# Mutations in a minibinder against ubiquitin-conjugating enzyme E2 J2

The target was ubiquitin-conjugating enzyme E2 J2.

Target sequence: MTNCASKTAARRLHLEYTKLLCEPVPYVTAHPLPSDILEWHFAVRGPEKTPLEGGVYHGKLRFPADFPFSPPSIFLITPNGRFQCNTRLCLSISDFHPESWNPSWSLSSILTGLLSFMVDETPTLGSLDTTADQKQKLARESVRFNLEDNVFCELFPDVVKESRAQLALDGVKGDNQ

Starting binder sequence: MSEEEKKKIYEKEVKIEIADGRANGVSIEKIIRYYETAKKYSSSNPKEKANYELALKIAKSLQ

Backbone model:
Amino acid sequence: MTNCASKTAARRLHLEYTKLLCEPVPYVTAHPLPSDILEWHFAVRGPEKTPLEGGVYHGKLRFPADFPFSPPSIFLITPNGRFQCNTRLCLSISDFHPESWNPSWSLSSILTGLLSFMVDETPTLGSLDTTADQKQKLARESVRFNLEDNVFCELFPDVVKESRAQLALDGVKGDNQ
Amino acid sequence: MSEEEKKKIYEKEVKIEIADGRANGVSIEKIIRYYETAKKYSSSNPKEKANYELALKIAKSLQ
Repeated sequence: MTNCASKTAARRLHLEYTKLLCEPVPYVTAHPLPSDILEWHFAVRGPEKTPLEGGVYHGKLRFPADFPFSPPSIFLITPNGRFQCNTRLCLSISDFHPESWNPSWSLSSILTGLLSFMVDETPTLGSLDTTADQKQKLARESVRFNLEDNVFCELFPDVVKESRAQLALDGVKGDNQ
Repeated sequence: MSEEEKKKIYEKEVKIEIADGRANGVSIEKIIRYYETAKKYSSSNPKEKANYELALKIAKSLQ
């Protein structure tokens, strides 16, 4: 039985959610599933002047039942050109490198590190070798991709509203090409 | 709430945290390593460091 949160894990993750609400991470929003505090979803906005600009990237964190003694696993869902989707990311902040786990890291620190890894171009296990143009194409496609995901739409209604407004605007600009 | 009361609350929470970890198969050695690492990386926060020192002491008493 690996899907039930301990009291400790649930308590720590509820505290982390409160911290995120009080001090939001730039470019990143995150929310636990209402039905499972161990599964969190996030939406990363691609920063300006990066290959990811204009994109919105949905992913998830899977916390172990023994959190905080073990780190979470991290997955990207939205095609992004930087990392393989639906595969555990090989990052120093994830369960792929438990020897690097720093138990003093807040969830905000983990999400900030994720953003940093996404905008960096250093190859890692599970990274993709794509051009900036390919990443930009995926950034434009990401918005529509996310709107087809029921979990994304349920958890991030403000992002959904912004995304639909963006698509309406982009459709007008792009119709003649 | 006094500092002594806050300390007692923290001690209780640590004991629960350790018990939950052990119930989930986390070895006492891994729990000790967790608190040692947390203490090491709290050097800029004296209150947090003192809390992890206390947590470490409690965990080591259970070896």

All structures and effects on binding reported here were computed, not measured.

## Thr37Gln and Ala38Gly

Thr37Gln with Ala38Gly had a favorable predicted effect on binding. In binder helix 2, Thr37 had rested against target Pro103. Gln37 kept that contact and added hydrogen bonds to the target backbone at Glu99 and Trp101, plausibly through its longer reach. Position 38 only grazed Pro103 before and after, while binder Lys30 gained a salt bridge to target Asp66. The variant became the parent sequence.

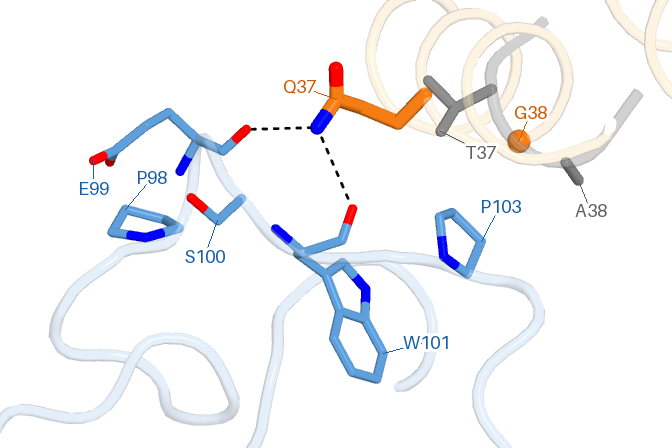
Thr37Gln and Ala38Gly near target Glu99, Trp101 and Pro103, with old side chains gray, new ones orange and target residues blue. Only one of the repeated predictions is pictured each time, with dashes for its possible hydrogen bonds; the text goes by what most predictions agree on, which may be fewer bonds.

## Glu13Thr and Glu17Pro

Glu13Thr with Glu17Pro fell far short of the parent sequence in predicted binding and could not be placed reliably on the target. In helix 1, Glu13 had lightly touched target Arg11, and Glu17 had packed against target Thr8 and Phe69. Proline lacks a backbone NH and may have distorted the helix.

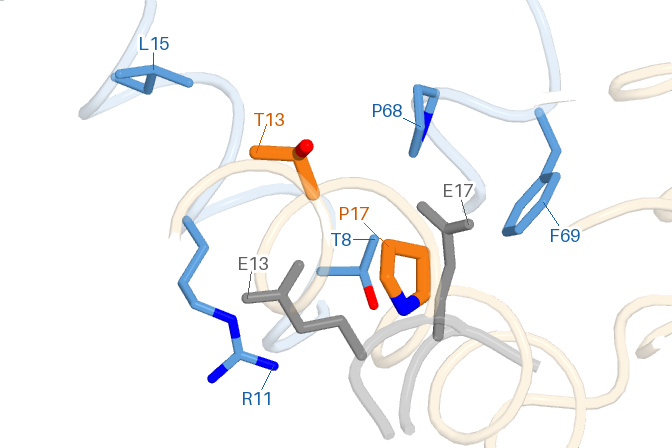
Glu13Thr and Glu17Pro near target Thr8, Arg11 and Phe69.

## Glu13Tyr and Glu48Met

Glu13Tyr with Glu48Met produced much weaker predicted binding and an uncertain complex. The pair removed a negative charge near target Arg11 and a hydrogen bond from helix 3 to target Ser104. Neither loss was tested alone.

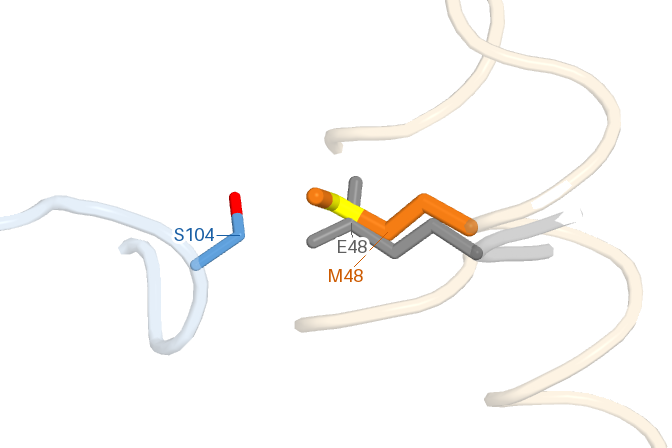
Glu48Met beside target Ser104.

## Ile16Glu and Glu17Asp

With Ile16Glu and Glu17Asp, the modelled association was strongly favored over that of the parent sequence. Asp17 gave up packing on target Phe69 but stayed against Thr8, hydrogen-bonded to it and formed a salt bridge with Arg11. Glu16 brushed target Thr8, whereas isoleucine had made no stable contact, and binder Asp20 gained packing on target Lys7. Extra negative charge probably suited this basic target helix. Both mutations were carried forward.

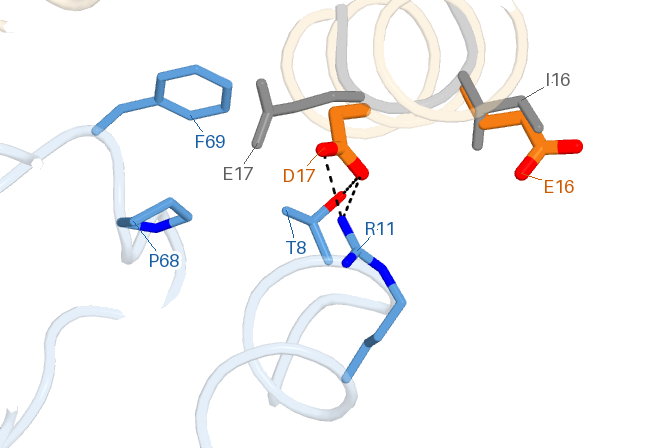
Ile16Glu and Glu17Asp near target Thr8, Arg11 and Phe69.

## Gly38Phe and Tyr52Ser

The Gly38Phe and Tyr52Ser variant was predicted to bind far more loosely than the parent sequence. In helix 3, Tyr52 had packed on target Pro103 and hydrogen-bonded to Ser104, while the short serine made no lasting contact. Phe38 packed on Ser104, and binder Glu48 lost its hydrogen bond there. The new ring apparently could not replace the old one.

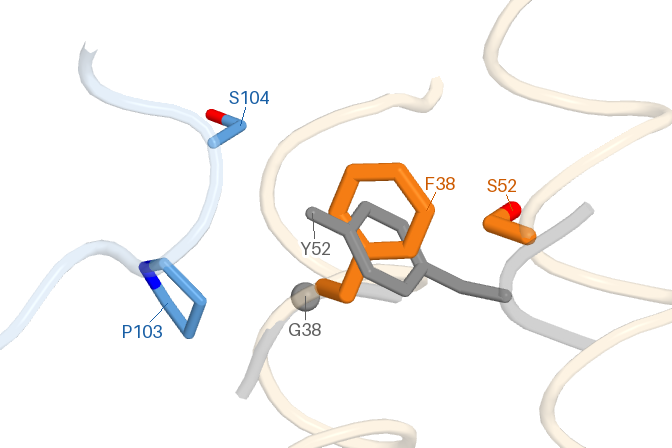
Gly38Phe and Tyr52Ser beside target Pro103 and Ser104.

## Asn24Arg and Glu48Asp

The computed effect of Asn24Arg with Glu48Asp was favorable. In helix 1, Arg24 packed on target Ser6, which asparagine had only skimmed. Asp48 lost the hydrogen bond to target Ser104, suggesting that it was dispensable. Binder Tyr34 gained packing on target Trp101 and Asn102, Gln37 shifted from Pro103 to Asn102, and Asp20 lost its contacts with Lys7. This variant became the parent sequence.

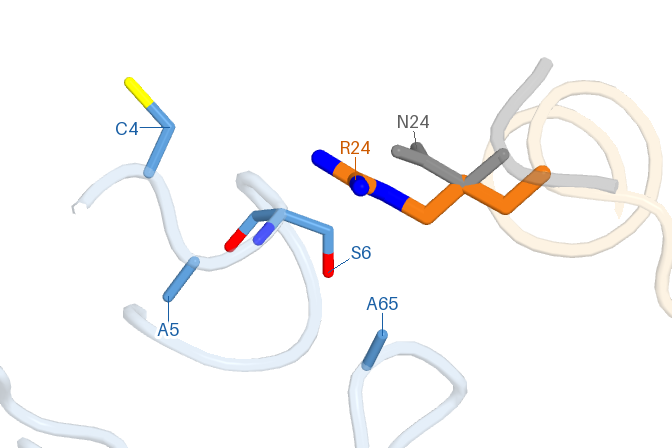
Asn24Arg near target Cys4, Ser6 and Ala65.

## Arg24Gln and Gln37Arg

Arg24Gln with Gln37Arg underperformed the parent sequence in the predictions. Gln24 lay against target Ala65 and Asp66 instead of Ser6. Arg37 retained the hydrogen bond to the target's Glu99 backbone, but both it and binder Tyr34 lost packing on Asn102. That bond alone therefore seemed insufficient to preserve the fit.

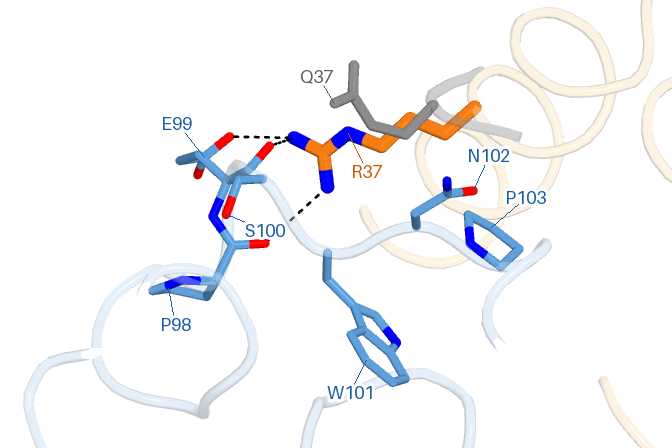
Gln37Arg near target Glu99 and Asn102.

## Glu16Arg and Lys30Met

Glu16Arg with Lys30Met gave much weaker predicted binding, with no dependable binding geometry. In helix 2, Lys30 had formed a salt bridge with target Asp66 and a hydrogen bond with Ser70, both of which relied on an amino group that methionine lacks. Arg16 also put a positive charge where Glu16 had skimmed target Lys7 and Thr8, possibly causing repulsion.

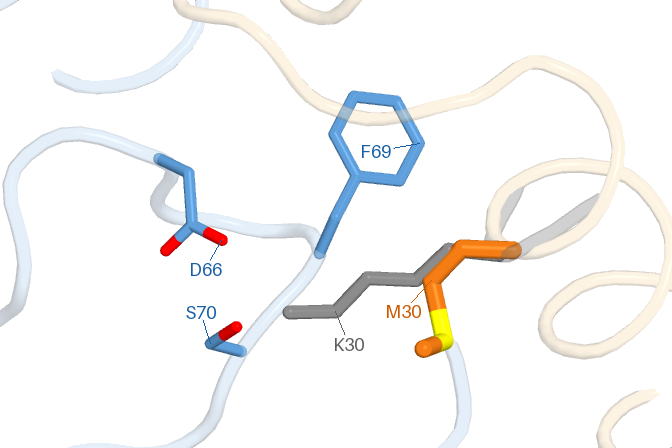
Lys30Met, overlaid on the parent pose, near target Asp66 and Ser70.

## Asp17Glu

For the binder carrying Asp17Glu, a return to the starting residue, the predicted association was favored over that of the parent sequence. Glu17 packed on target Pro68 and Phe69, giving up the aspartate's contacts with Thr8 and Arg11. Binder Glu16 took over salt bridging to Arg11 from Asp17 and Glu13, and Arg24 gained a hydrogen bond to the target's Thr2 backbone.

The extra methylene seemingly let position 17 reach the nonpolar patch while its neighbor paired with the charge. This also hinted that Ile16Glu had driven the earlier gain, although the backgrounds differed. The variant became the parent sequence.

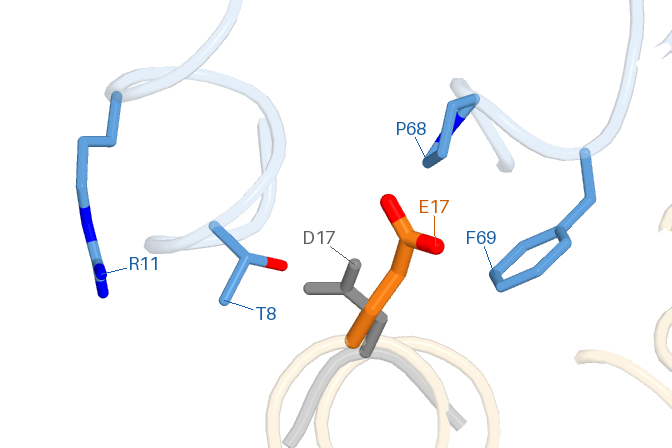
Asp17Glu among target Thr8, Arg11, Pro68 and Phe69.

## Tyr34Leu

Tyr34Leu was predicted to bind far more loosely than the parent sequence, and its position on the target was unresolved. From helix 2, Tyr34 had packed against target Pro68, Phe69, Trp101, Asn102 and Pro103 and hydrogen-bonded to Trp105, bridging two loops. Leucine has neither the flat ring nor the hydroxyl, so hydrophobicity alone appeared inadequate.

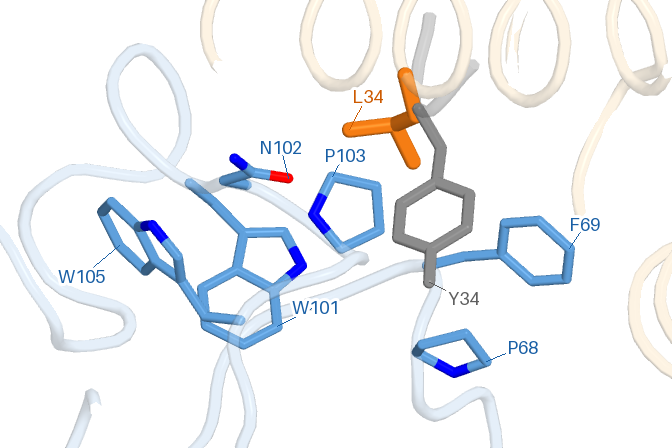
Tyr34Leu among target Pro68, Phe69, Trp101, Pro103 and Trp105.

## Glu16Tyr

Glu16Tyr had a strongly unfavorable computed effect on binding. The salt bridge to target Arg11 disappeared, and the tyrosine made only glancing contact with Lys7 and Thr8. Binder Glu17 also lost packing on target Pro68, and Asp20 lost its hydrogen bond to the Thr8 backbone. This single mutation supported a preference for negative charge at position 16.

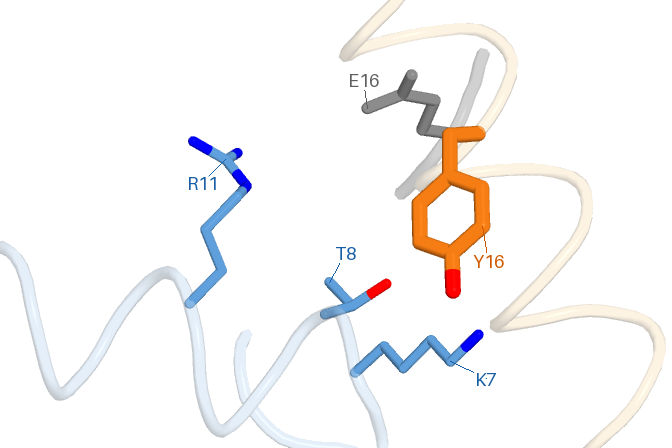
Glu16Tyr near target Lys7, Thr8 and Arg11.

## Asp20Glu and Arg24Ala

Asp20Glu with Arg24Ala ranked far below the parent sequence in predicted binding and yielded no trustworthy complex. In helix 1, Asp20 had packed on target Ser6 and Thr8 and hydrogen-bonded to both the side chain and backbone of Thr8. Arg24 had hydrogen-bonded to the target backbone at Thr2, Cys4 and Ala65, and to the Thr2 side chain. Alanine cannot make those bonds, and glutamate may have been too long for the site at Thr8.

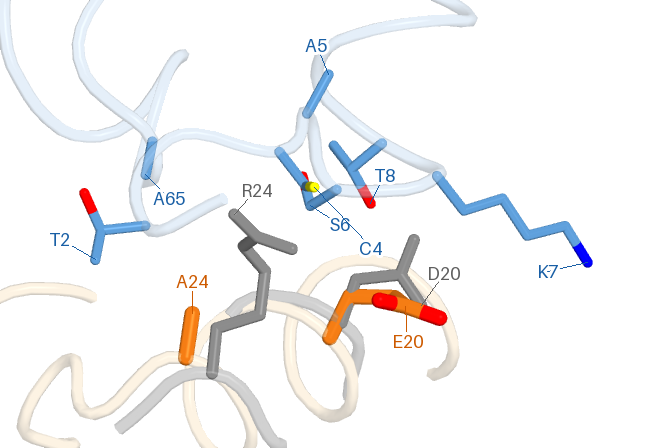
Asp20Glu and Arg24Ala near target Thr2, Cys4, Ser6, Thr8 and Ala65.

## Gln37Val

Gln37Val led to much weaker modelled binding. Valine packed on target Pro103, as the original threonine had, but lost the hydrogen bond to the Glu99 backbone and the packing on Asn102. Binder Tyr34 also lost its contacts with target Asn102 and Trp105. A short, branched side chain seemed poorly suited to holding this loop.

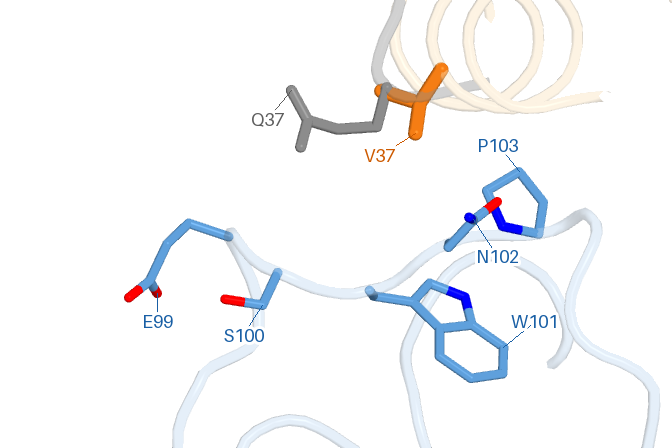
Gln37Val near target Glu99, Asn102 and Pro103.

## Arg24Gln and Gln37Trp

With Arg24Gln and Gln37Trp, the predicted association was strongly disfavored relative to the parent sequence. Gln24 again settled on target Ala65 and Asp66, without arginine's hydrogen bonds. Trp37 packed on target Glu99 and Asn102 but made no backbone hydrogen bond. Binder Tyr34 and Tyr52 lost their bonds to target Trp105 and Ser104, respectively. Added packing apparently did not offset the polar losses.

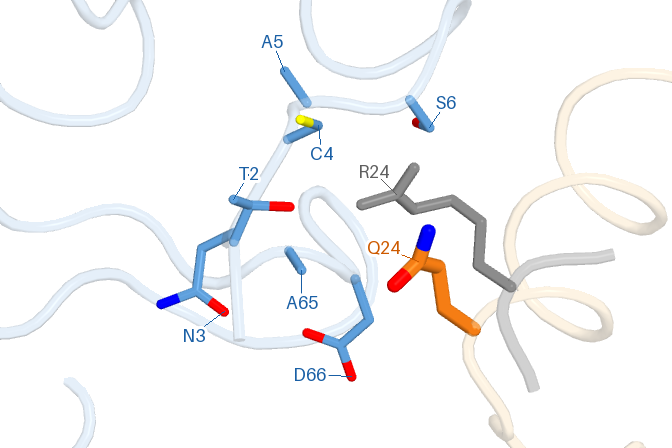
Arg24Gln near target Thr2, Ala65 and Asp66.

## Asp20Tyr and Ile31Trp

The Asp20Tyr and Ile31Trp variant was expected to bind far more loosely than the parent sequence, and no convincing arrangement emerged. Tyr20 removed the carboxylate that engaged target Thr8, and Trp31 replaced a helix 2 isoleucine lying against target Phe69. Either large ring could have crowded the interface.

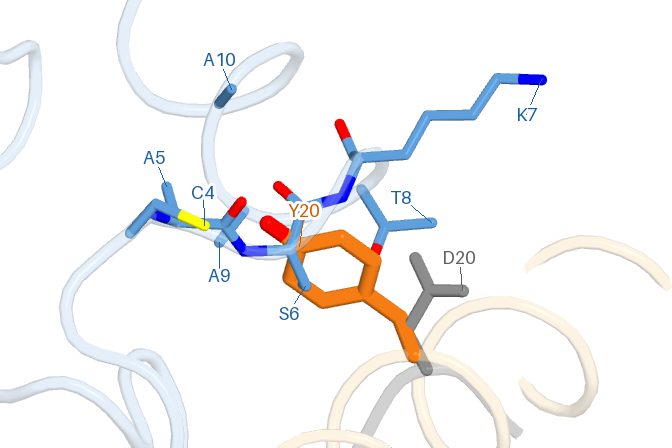
Asp20Tyr, overlaid on the parent pose, near target Ser6, Lys7 and Thr8.

## Ile31Leu and Tyr35Met

The predicted effect of Ile31Leu with Tyr35Met was strongly unfavorable, and the binder's placement was uncertain. In helix 2, Ile31 had contacted target Phe69, and Tyr35 had contacted Pro103. Both replacements were hydrophobic, so shape may have mattered, but the contacts did not explain so large a drop.

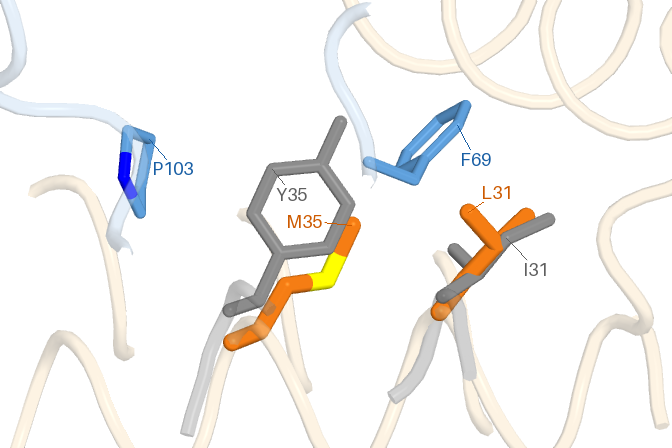
Ile31Leu and Tyr35Met, overlaid on the parent pose, beside target Phe69 and Pro103.

## Tyr34Leu and Tyr41Ala

Tyr34Leu with Tyr41Ala lagged far behind the parent sequence in computed binding and had no well-defined pose. Alanine removed a helix 2 ring that had rested on target Ser100. Because Tyr34Leu alone had a similar result, the importance of Tyr41 remained unknown.

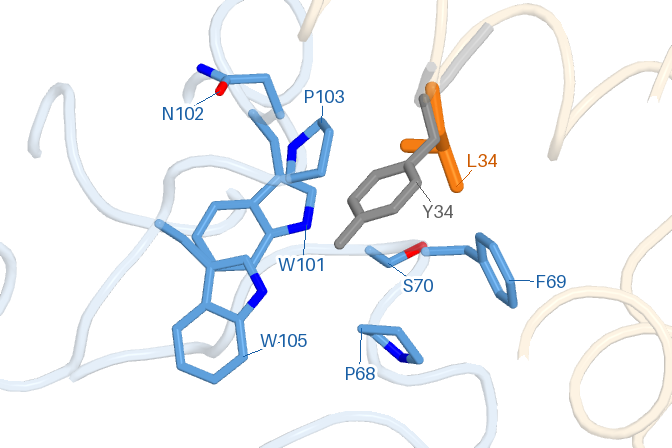
Tyr34Leu, overlaid on the parent pose, among target Pro68, Phe69, Pro103 and Trp105.

## Glu17Leu and Tyr34Lys

Glu17Leu with Tyr34Lys produced much weaker predicted binding and no reliable model of the complex. Both original residues had packed on target Pro68 and Phe69. Placing a charged lysine in the largely nonpolar site of Tyr34 could have been sufficient, leaving the effect of Leu17 unclear.

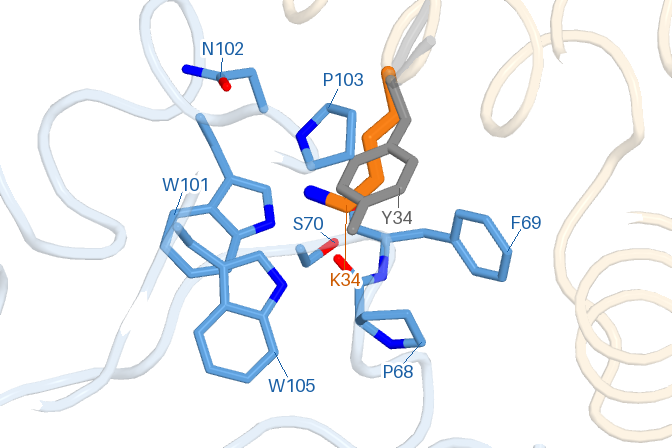
Tyr34Lys, overlaid on the parent pose, among target Pro68, Phe69, Trp101 and Pro103.

## Tyr34Gln and Tyr35Asp

For the binder carrying Tyr34Gln and Tyr35Asp, the modelled association was far less favorable than for the parent sequence, and its geometry was doubtful. Both rings that had packed on target Pro103 gave way to smaller polar groups, probably removing too much nonpolar surface.

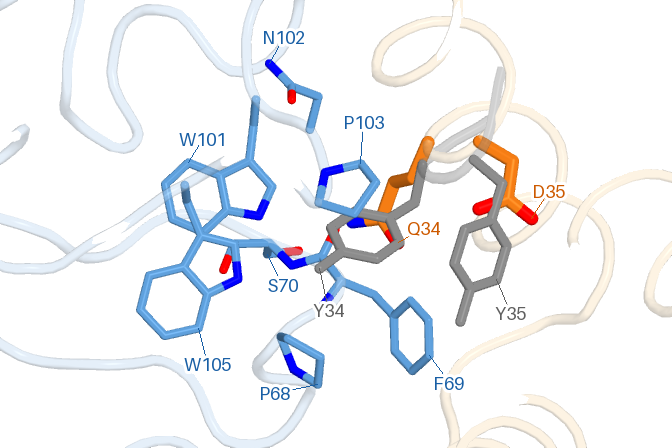
Tyr34Gln and Tyr35Asp, overlaid on the parent pose, near target Phe69, Pro103 and Trp105.

## Final design and target preferences

The best design overall was the Asp17Glu variant, which differed from the start by Ile16Glu, Asn24Arg, Thr37Gln, Ala38Gly and Glu48Asp. Its predicted binding was far stronger than that of the starting binder, and its interface was modelled with confidence.

Final binder sequence: MSEEEKKKIYEKEVKEEIADGRARGVSIEKIIRYYEQGKKYSSSNPKDKANYELALKIAKSLQ

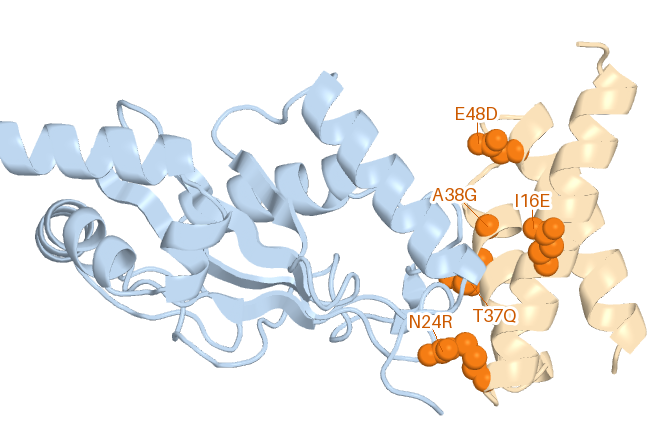
The final complex, with the target pale blue, the binder pale orange and side chains that differ from the start as orange spheres.

On binder helix 1, the predictions favored an acid at position 16 for target Arg11, and glutamate over aspartate at 17 for Pro68 and Phe69. On helix 2, they favored tyrosine at 34 to bridge the target's two loops, and glutamine at 37 to reach the Glu99 backbone and Asn102.

Other preferences rested on paired mutations and were less certain. These were binder Asp20 at target Thr8, Arg24 at the target's N-terminal backbone, Lys30 at Asp66 and Ser70, Ile31 at Phe69, and Tyr35 and Tyr52 at Pro103.

The predictions disfavored nonaromatic residues at binder position 34, loss of the acid at 16 and valine at 37. Variants with proline at 17, shorter side chains at 24, or bulky rings at 20, 31, 37 or 38 also fared poorly, though each carried a second mutation.